The target is the integrase of Gammaproteobacteria, possibly a single domain of it.

Target sequence: MKPLLLEIHRITNGYARKGGKDNRAQQQRRMLAFGEFCIAQGAHSLGQVGGKHVIRYYRSEPMAELSDRTREAHYYALKQLWKLAEKQGCPPKPFTAERRQLPKQNR

Starting nanobody, numbered sequentially along its chain: QVQLQESGGGLVQAGGSLRLSCAASGRTSDIYAMGWFRQAPGKEREFVAAISFLYEATKYVDSVKGRFTISRDNSKNTVYLEMNSLKPEDTAVYYCGAGRVLWGQLLRPEKYDYWGQGTQVTVSS

Predicted complex (target, then binder):
Amino acid sequence: MKPLLLEIHRITNGYARKGGKDNRAQQQRRMLAFGEFCIAQGAHSLGQVGGKHVIRYYRSEPMAELSDRTREAHYYALKQLWKLAEKQGCPPKPFTAERRQLPKQNR
Amino acid sequence: QVQLQESGGGLVQAGGSLRLSCAASGRTSDIYAMGWFRQAPGKEREFVAAISFLYEATKYVDSVKGRFTISRDNSKNTVYLEMNSLKPEDTAVYYCGAGRVLWGQLLRPEKYDYWGQGTQVTVSS
């Protein structure tokens, strides 16, 4: 197993077990999917991972073609990964695939 | 520690339909994806379709797009392959695979940790 995936497992296994239900385990799976993407981008550790990796992840296949709700679920998993990895701030929010005109926005 | 049981194969005429099932039991926390592969006599095992549980998204080989549909029953850890408009070229033993398979690995049979015994699909002219 690649070192980045091992690091993610090490810091998230306790969190994934405490949830009791599939929700935290599913979040860990999404963190591991992101880790795979980061390895393909040349990252070897979470210290080398930042907001630019997250933005690229949202634009990658299949992330860009998923529903906005599913992509948002990945965002919440990455927020939790940031906390567990003690990274500063939050990861970037996902872009939506929307092209709608919303004439009543901003109110 | 995961057992896979395929069913639904058989003999069908060209243009017909079959639905394959693959039921997973045991330690299903080890499963990030499930996929279907097929092997005709004298040929290598070929990717057909897979579903990623991480992304809740699917991949297909080009030759089956629009004819085959992979789906999942979350309540039973069961994956289905609905095969329509079958052709003689689809004749093969169909294998279900599962494991901690990531999106970039879905087409690679060596990345799947668990396999069923296979189910024969025969499409006659």

Every structure and outcome here comes from prediction, and no binding was measured.

## Design 1: W103R

Problem: The starting nanobody is the template, the running best against which each edit is judged. What does W103R in CDR3 do?

Solution: Predicted affinity falls sharply. Binder W103 rests against target P62, and its backbone hydrogen-bonds to target E36. With arginine, no reliable bound structure emerges. A flexible, charged chain probably cannot replace a flat ring lying on proline.

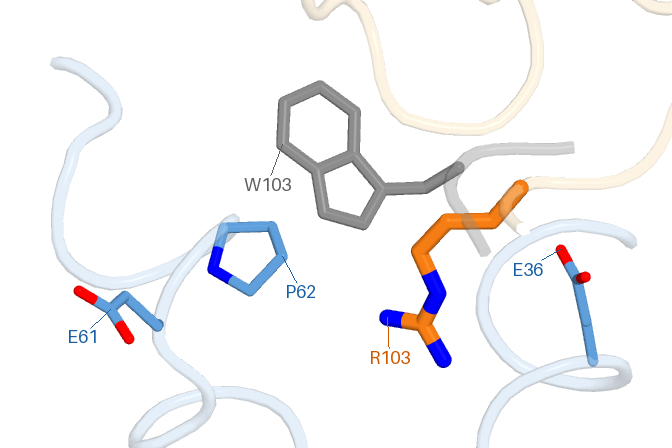
W103R near target E36, E61 and P62, with the old side chain gray, the new one orange and target residues blue. Each close-up shows one of several predicted models, with close polar atoms joined by dashes; the discussion ignores those that don't recur across predictions.

## Design 2: L54F

Problem: How does L54F, which brings an aromatic ring into CDR2, fare?

Solution: It is predicted to impair binding. Leucine touches target R29 and A33, whereas phenylalanine keeps A33 and trades R29 for L32. The larger ring may sit less comfortably against this helix.

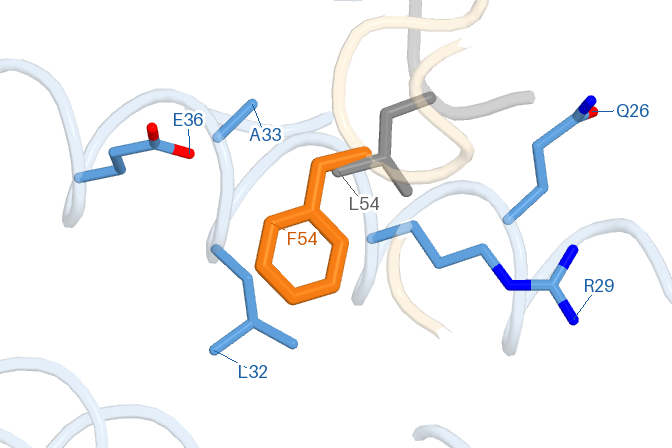
L54F with target R29, L32 and A33.

## Design 3: S29P

Problem: What follows from stiffening CDR1 with S29P?

Solution: The edit is predicted to be tolerated, without gain, so the template stays. Binder S29 only grazes target R29, and proline makes no lasting contact. The backbone hydrogen bond from binder F53 to target Q26 disappears at no evident cost.

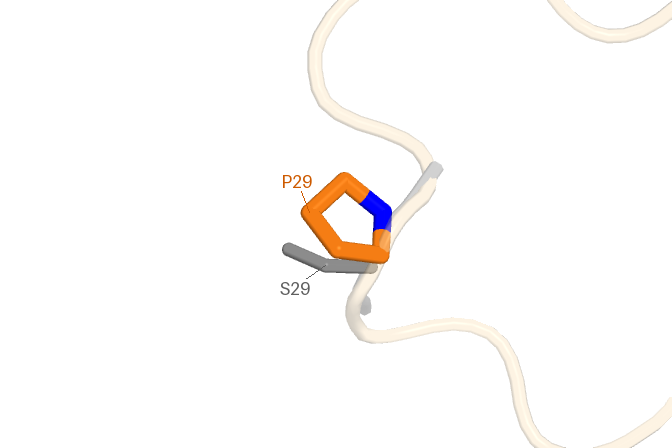
S29P, with the old binder overlaid on the new pose and no target residue close enough to draw.

## Design 4: L54W

Problem: What happens when L54W puts the largest side chain into CDR2?

Solution: Predicted affinity falls. Tryptophan keeps leucine's contacts with target R29 and A33 and adds L32, but binder G104 loses its backbone hydrogen bond to target E36. As with phenylalanine, extra bulk may disturb how the loops settle.

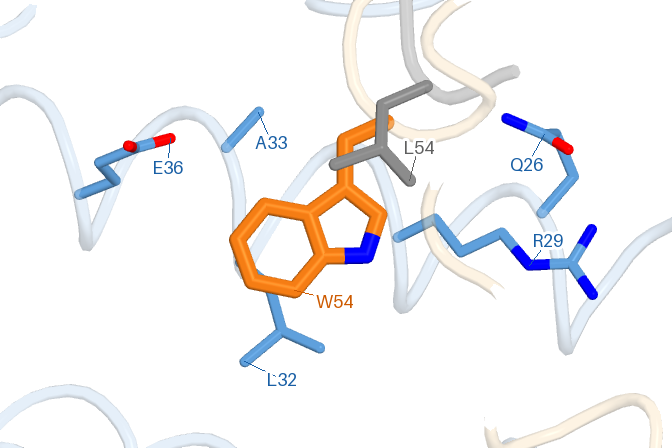
L54W with target R29, L32, A33 and E36.

## Design 5: Y55G

Problem: Y55G removes a CDR2 side chain altogether. What is the effect?

Solution: This is predicted to be severely damaging. Binder Y55 nestles among target A33, Y57, P62 and M63, and with glycine the binding mode becomes uncertain. The tyrosine appears to be an anchor in a largely nonpolar patch.

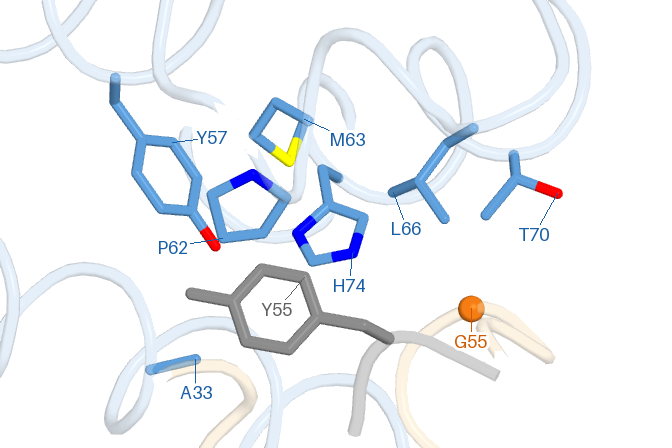
Y55G with target A33, Y57, P62 and M63.

## Design 6: S29K

Problem: What does a positive charge in CDR1, through S29K, do?

Solution: Predicted affinity stays about level, and the edit is not kept. Serine's glancing contact with target R29 gives way to a lysine near target R17. Like charges repel, but this peripheral position may leave lysine enough freedom to limit the penalty.

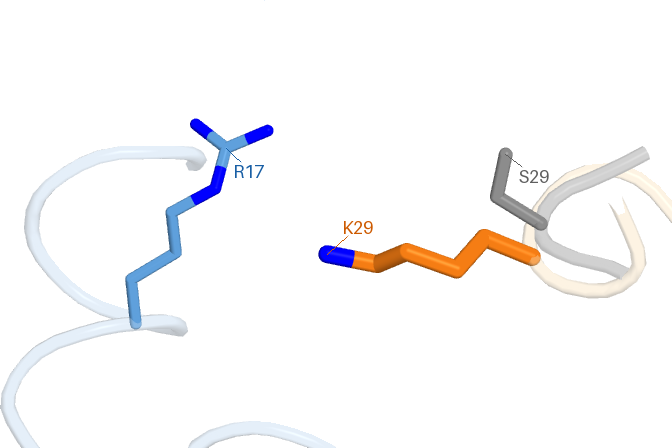
S29K near target R17, with the old binder overlaid on the new pose.

## Design 7: E56Q

Problem: E56Q keeps the shape of a CDR2 residue and removes its charge. How does the design respond?

Solution: The change is predicted to impair binding. Binder E56 forms a salt bridge with target R30, while glutamine finds no stable partner. Binder F53 also loses its hydrogen bond to target Q26. Design 3 tolerated that loss, so the missing charge is the likelier cause.

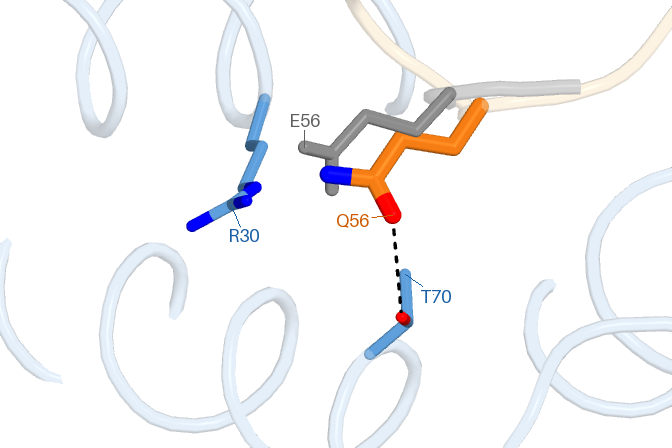
E56Q with target R30 and T70.

## Design 8: R100H

Problem: What comes of R100H in CDR3?

Solution: Predicted affinity drops. Binder R100 has no persistent contact with the target, yet histidine leaves the complex without a dependable pose. The contacts do not explain this result.

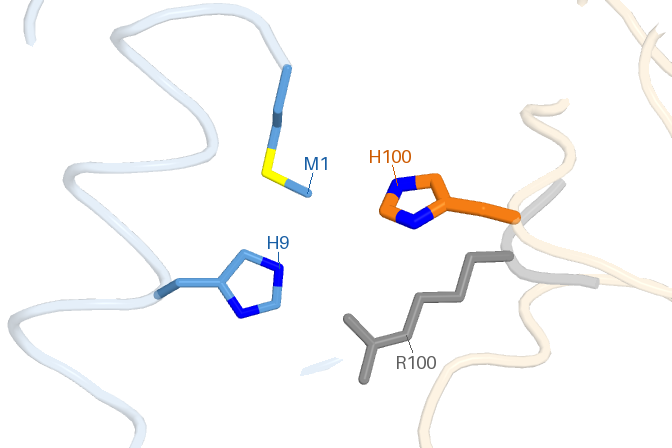
R100H with target M1 and H9.

## Design 9: D30S

Problem: How does D30S, which removes an acid from CDR1, compare with the template?

Solution: It is predicted to be advantageous, and this design becomes the template. Neither aspartate nor serine holds a contact with the target, so the contacts offer no explanation. An indirect effect on the loop's shape is possible.

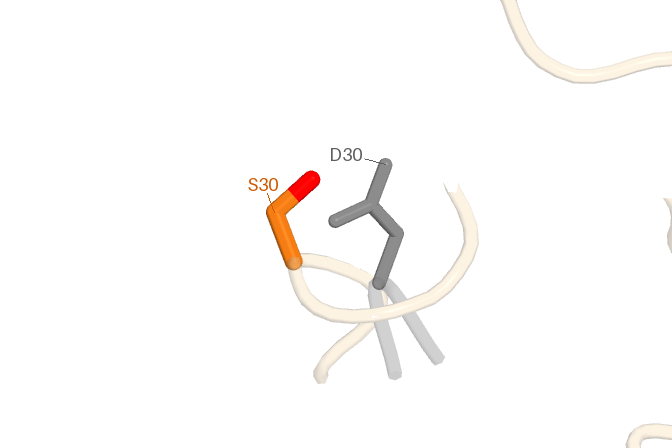
D30S, with no target residue close enough to draw.

## Design 10: W103A

Problem: With D30S in place, what does W103A do to the design?

Solution: Predicted affinity falls steeply. In this template, binder W103 lies against target E61 and P62 and has its backbone bond to E36. Alanine yields no trustworthy pose. It could in principle make the same backbone bond, which suggests that the ring is what matters.

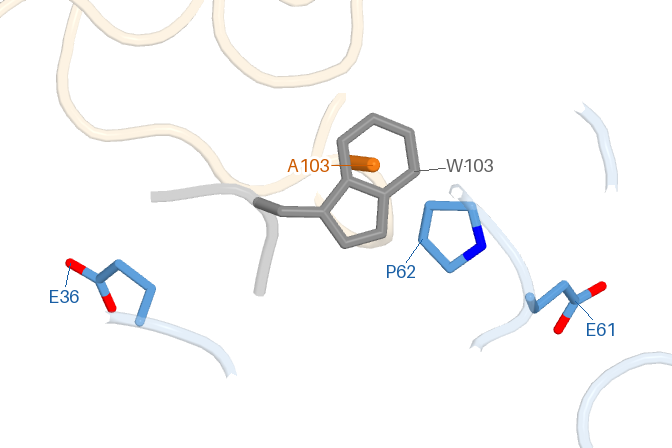
W103A with target E36, E61 and P62.

## Design 11: Y32L

Problem: Y32L exchanges an aromatic CDR1 residue for an aliphatic one. What is the result?

Solution: The exchange is predicted to be very damaging. Binder Y32 hydrogen-bonds to target H9 and leans on target L32, while the leucine design cannot be placed with confidence. Leucine lacks both the ring and the hydroxyl, and this edit cannot separate their roles.

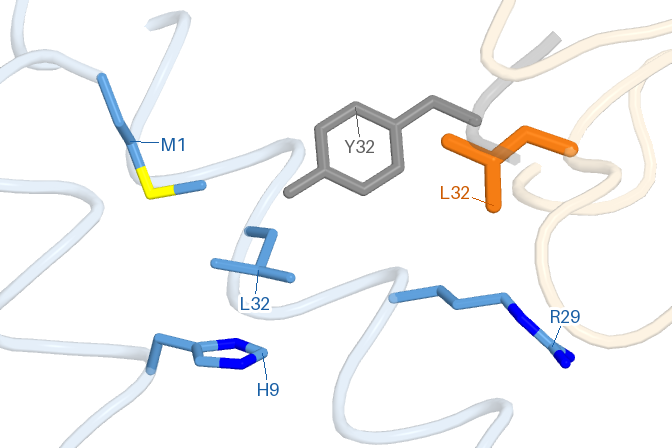
Y32L with target H9, R29 and L32.

## Design 12: Y55M

Problem: What happens with Y55M, which puts a flexible, nonpolar chain in CDR2?

Solution: Binding is predicted to be greatly impaired. Methionine still reaches target Y57, P62 and M63, but loses tyrosine's packing against A33 and its hydrogen bond to that residue's backbone. Binder E56 also parts from target Q26. Nonpolar character alone seems insufficient here.

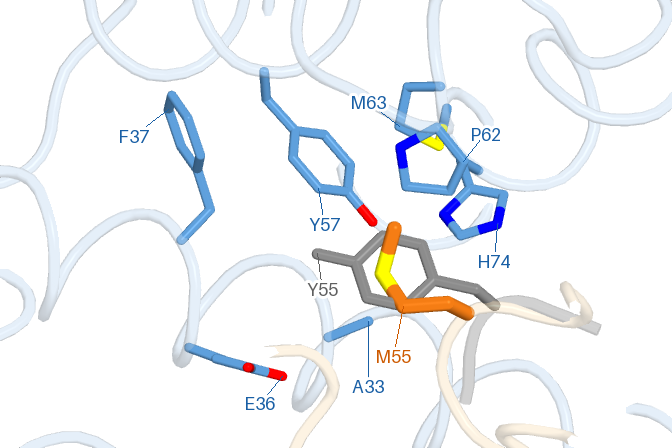
Y55M with target A33, Y57, P62 and M63.

## Design 13: L102F

Problem: How does an aromatic ring in CDR3, through L102F, fare?

Solution: Predicted affinity rises substantially, and L102F joins D30S in the template. Leucine touches target E36, while phenylalanine keeps that contact and extends to target L5, probably covering more nonpolar surface.

The rest of the interface adjusts. Binder Y55 gains contact with target H74 but gives up its hydrogen bond to A33, and binder L54 and E56 lose touch with target L32 and Q26, respectively.

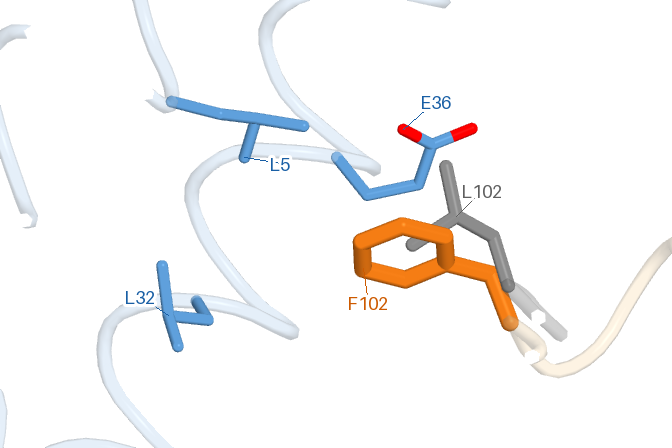
L102F with target L5, L32 and E36.

## Design 14: Y55F

Problem: Y55F removes only a hydroxyl from CDR2. What does that do?

Solution: Predicted affinity falls a long way. Phenylalanine keeps tyrosine's contacts with target A33, Y57, P62, M63 and H74, and adds L66. Binder Y32 gains target R29, binder F102 gains target L32 and A33, and binder R72 no longer sits near the like charge of target R29.

These changes look favorable and do not account for the outcome. Since glycine and methionine also fare badly, the hydroxyl may matter, although it shows no hydrogen bond in this template.

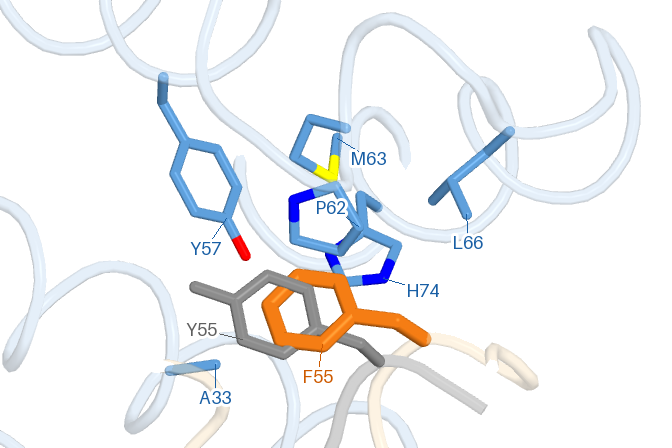
Y55F with target A33, Y57, P62, M63, L66 and H74.

## Design 15: W103E

Problem: What is the effect of an acid in CDR3, introduced by W103E?

Solution: It is predicted to be highly damaging. Binder W103 rests on target P62, and glutamate leaves no convincing bound arrangement. Nearby target E61 might repel it, but arginine and alanine are also very costly, so losing the ring is the simpler explanation.

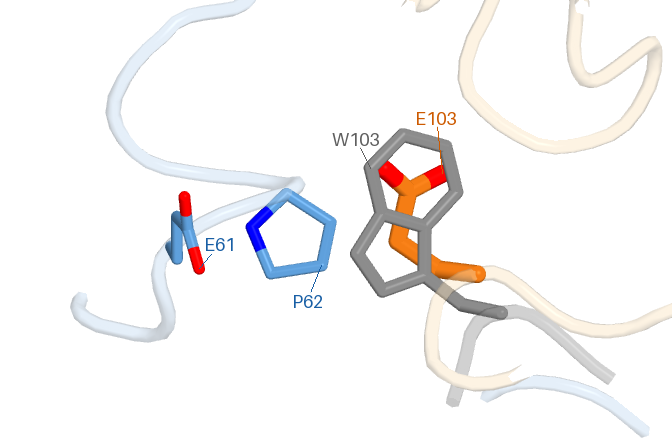
W103E with target E61 and P62.

## Design 16: L54P

Problem: What follows when L54P constrains the backbone of CDR2?

Solution: The edit is predicted to improve binding and is carried into the template. Proline keeps leucine's contacts with target R29 and A33, adds R30, and accepts hydrogen bonds from target R30 and H74 through its backbone carbonyl. In CDR1, the backbones of binder T28 and I31 now bond to target R29, and binder Y32 settles against it.

A compact, rigid residue may let both loops sit closer, which would fit the poorer results with phenylalanine and tryptophan.

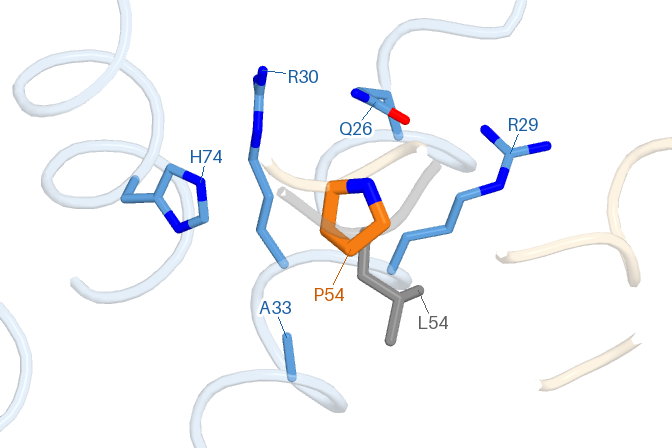
L54P with target R29, R30, A33 and H74.

## Design 17: R100M

Problem: How does R100M, which removes a charge from CDR3, compare?

Solution: Predicted affinity is essentially unchanged, and the template keeps R100. Arginine only brushes target M1 and H9, while methionine settles against M1. The charge seems dispensable, so the earlier result with histidine may reflect its shape, though that edit was made on a different template.

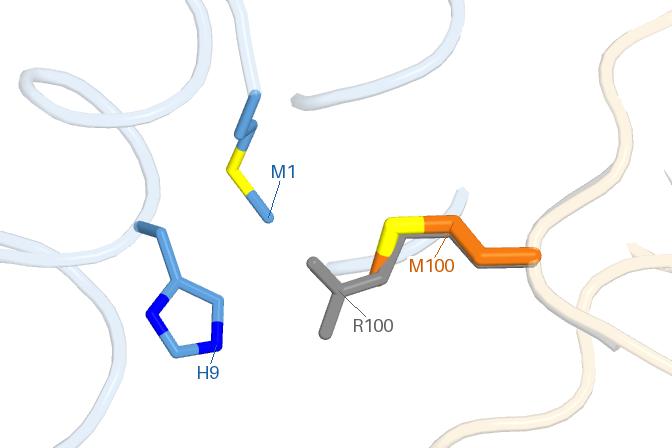
R100M with target M1 and H9.

## What this target wants

The best design overall is design 16, which carries D30S, L102F and L54P. Its predicted binding is far better than that of the starting nanobody, and its interface is modelled with confidence.

Final sequence: QVQLQESGGGLVQAGGSLRLSCAASGRTSSIYAMGWFRQAPGKEREFVAAISFPYEATKYVDSVKGRFTISRDNSKNTVYLEMNSLKPEDTAVYYCGAGRVFWGQLLRPEKYDYWGQGTQVTVSS

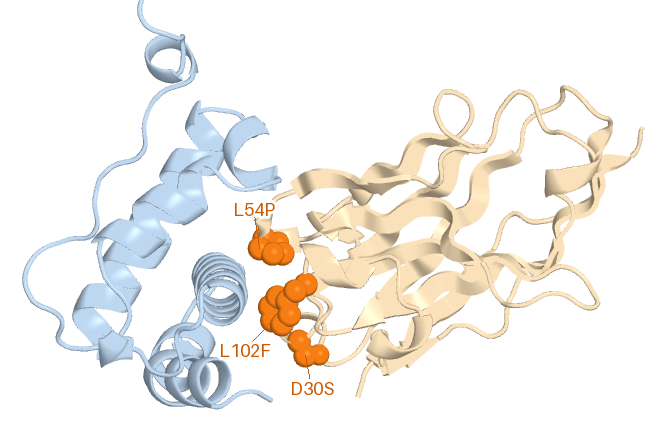
The whole final complex, with the target pale blue, the binder pale orange and the side chains that differ from the start as orange spheres.

The predictions favor a binder built around aromatic side chains. Position 55 calls for tyrosine, which in the final model lies among target A33, Y57, P62, M63, L66 and H74 and hydrogen-bonds to Y57. Tryptophan suits position 103, over target E61 and P62, and tyrosine suits position 32, against target R29 and L32. Phenylalanine at 102 brings the largest predicted gain and ends up spanning target L5, L32, A33 and E36.

The target's arginines appear to want hydrogen-bond acceptors and negative charge. Target R30 pairs with binder E56 and with the backbone of a compact proline at 54, while target R29 bonds to the backbone of CDR1. Serine is favored over aspartate at binder position 30, for unclear reasons, and position 29 accepts proline or lysine without benefit.

The predictions argue against large rings at binder position 54, removing the charge at 56, histidine at 100, and above all replacing Y32, Y55 or W103. Added contacts alone are a poor guide, since L54W and Y55F each reach more of the target while predicted affinity falls.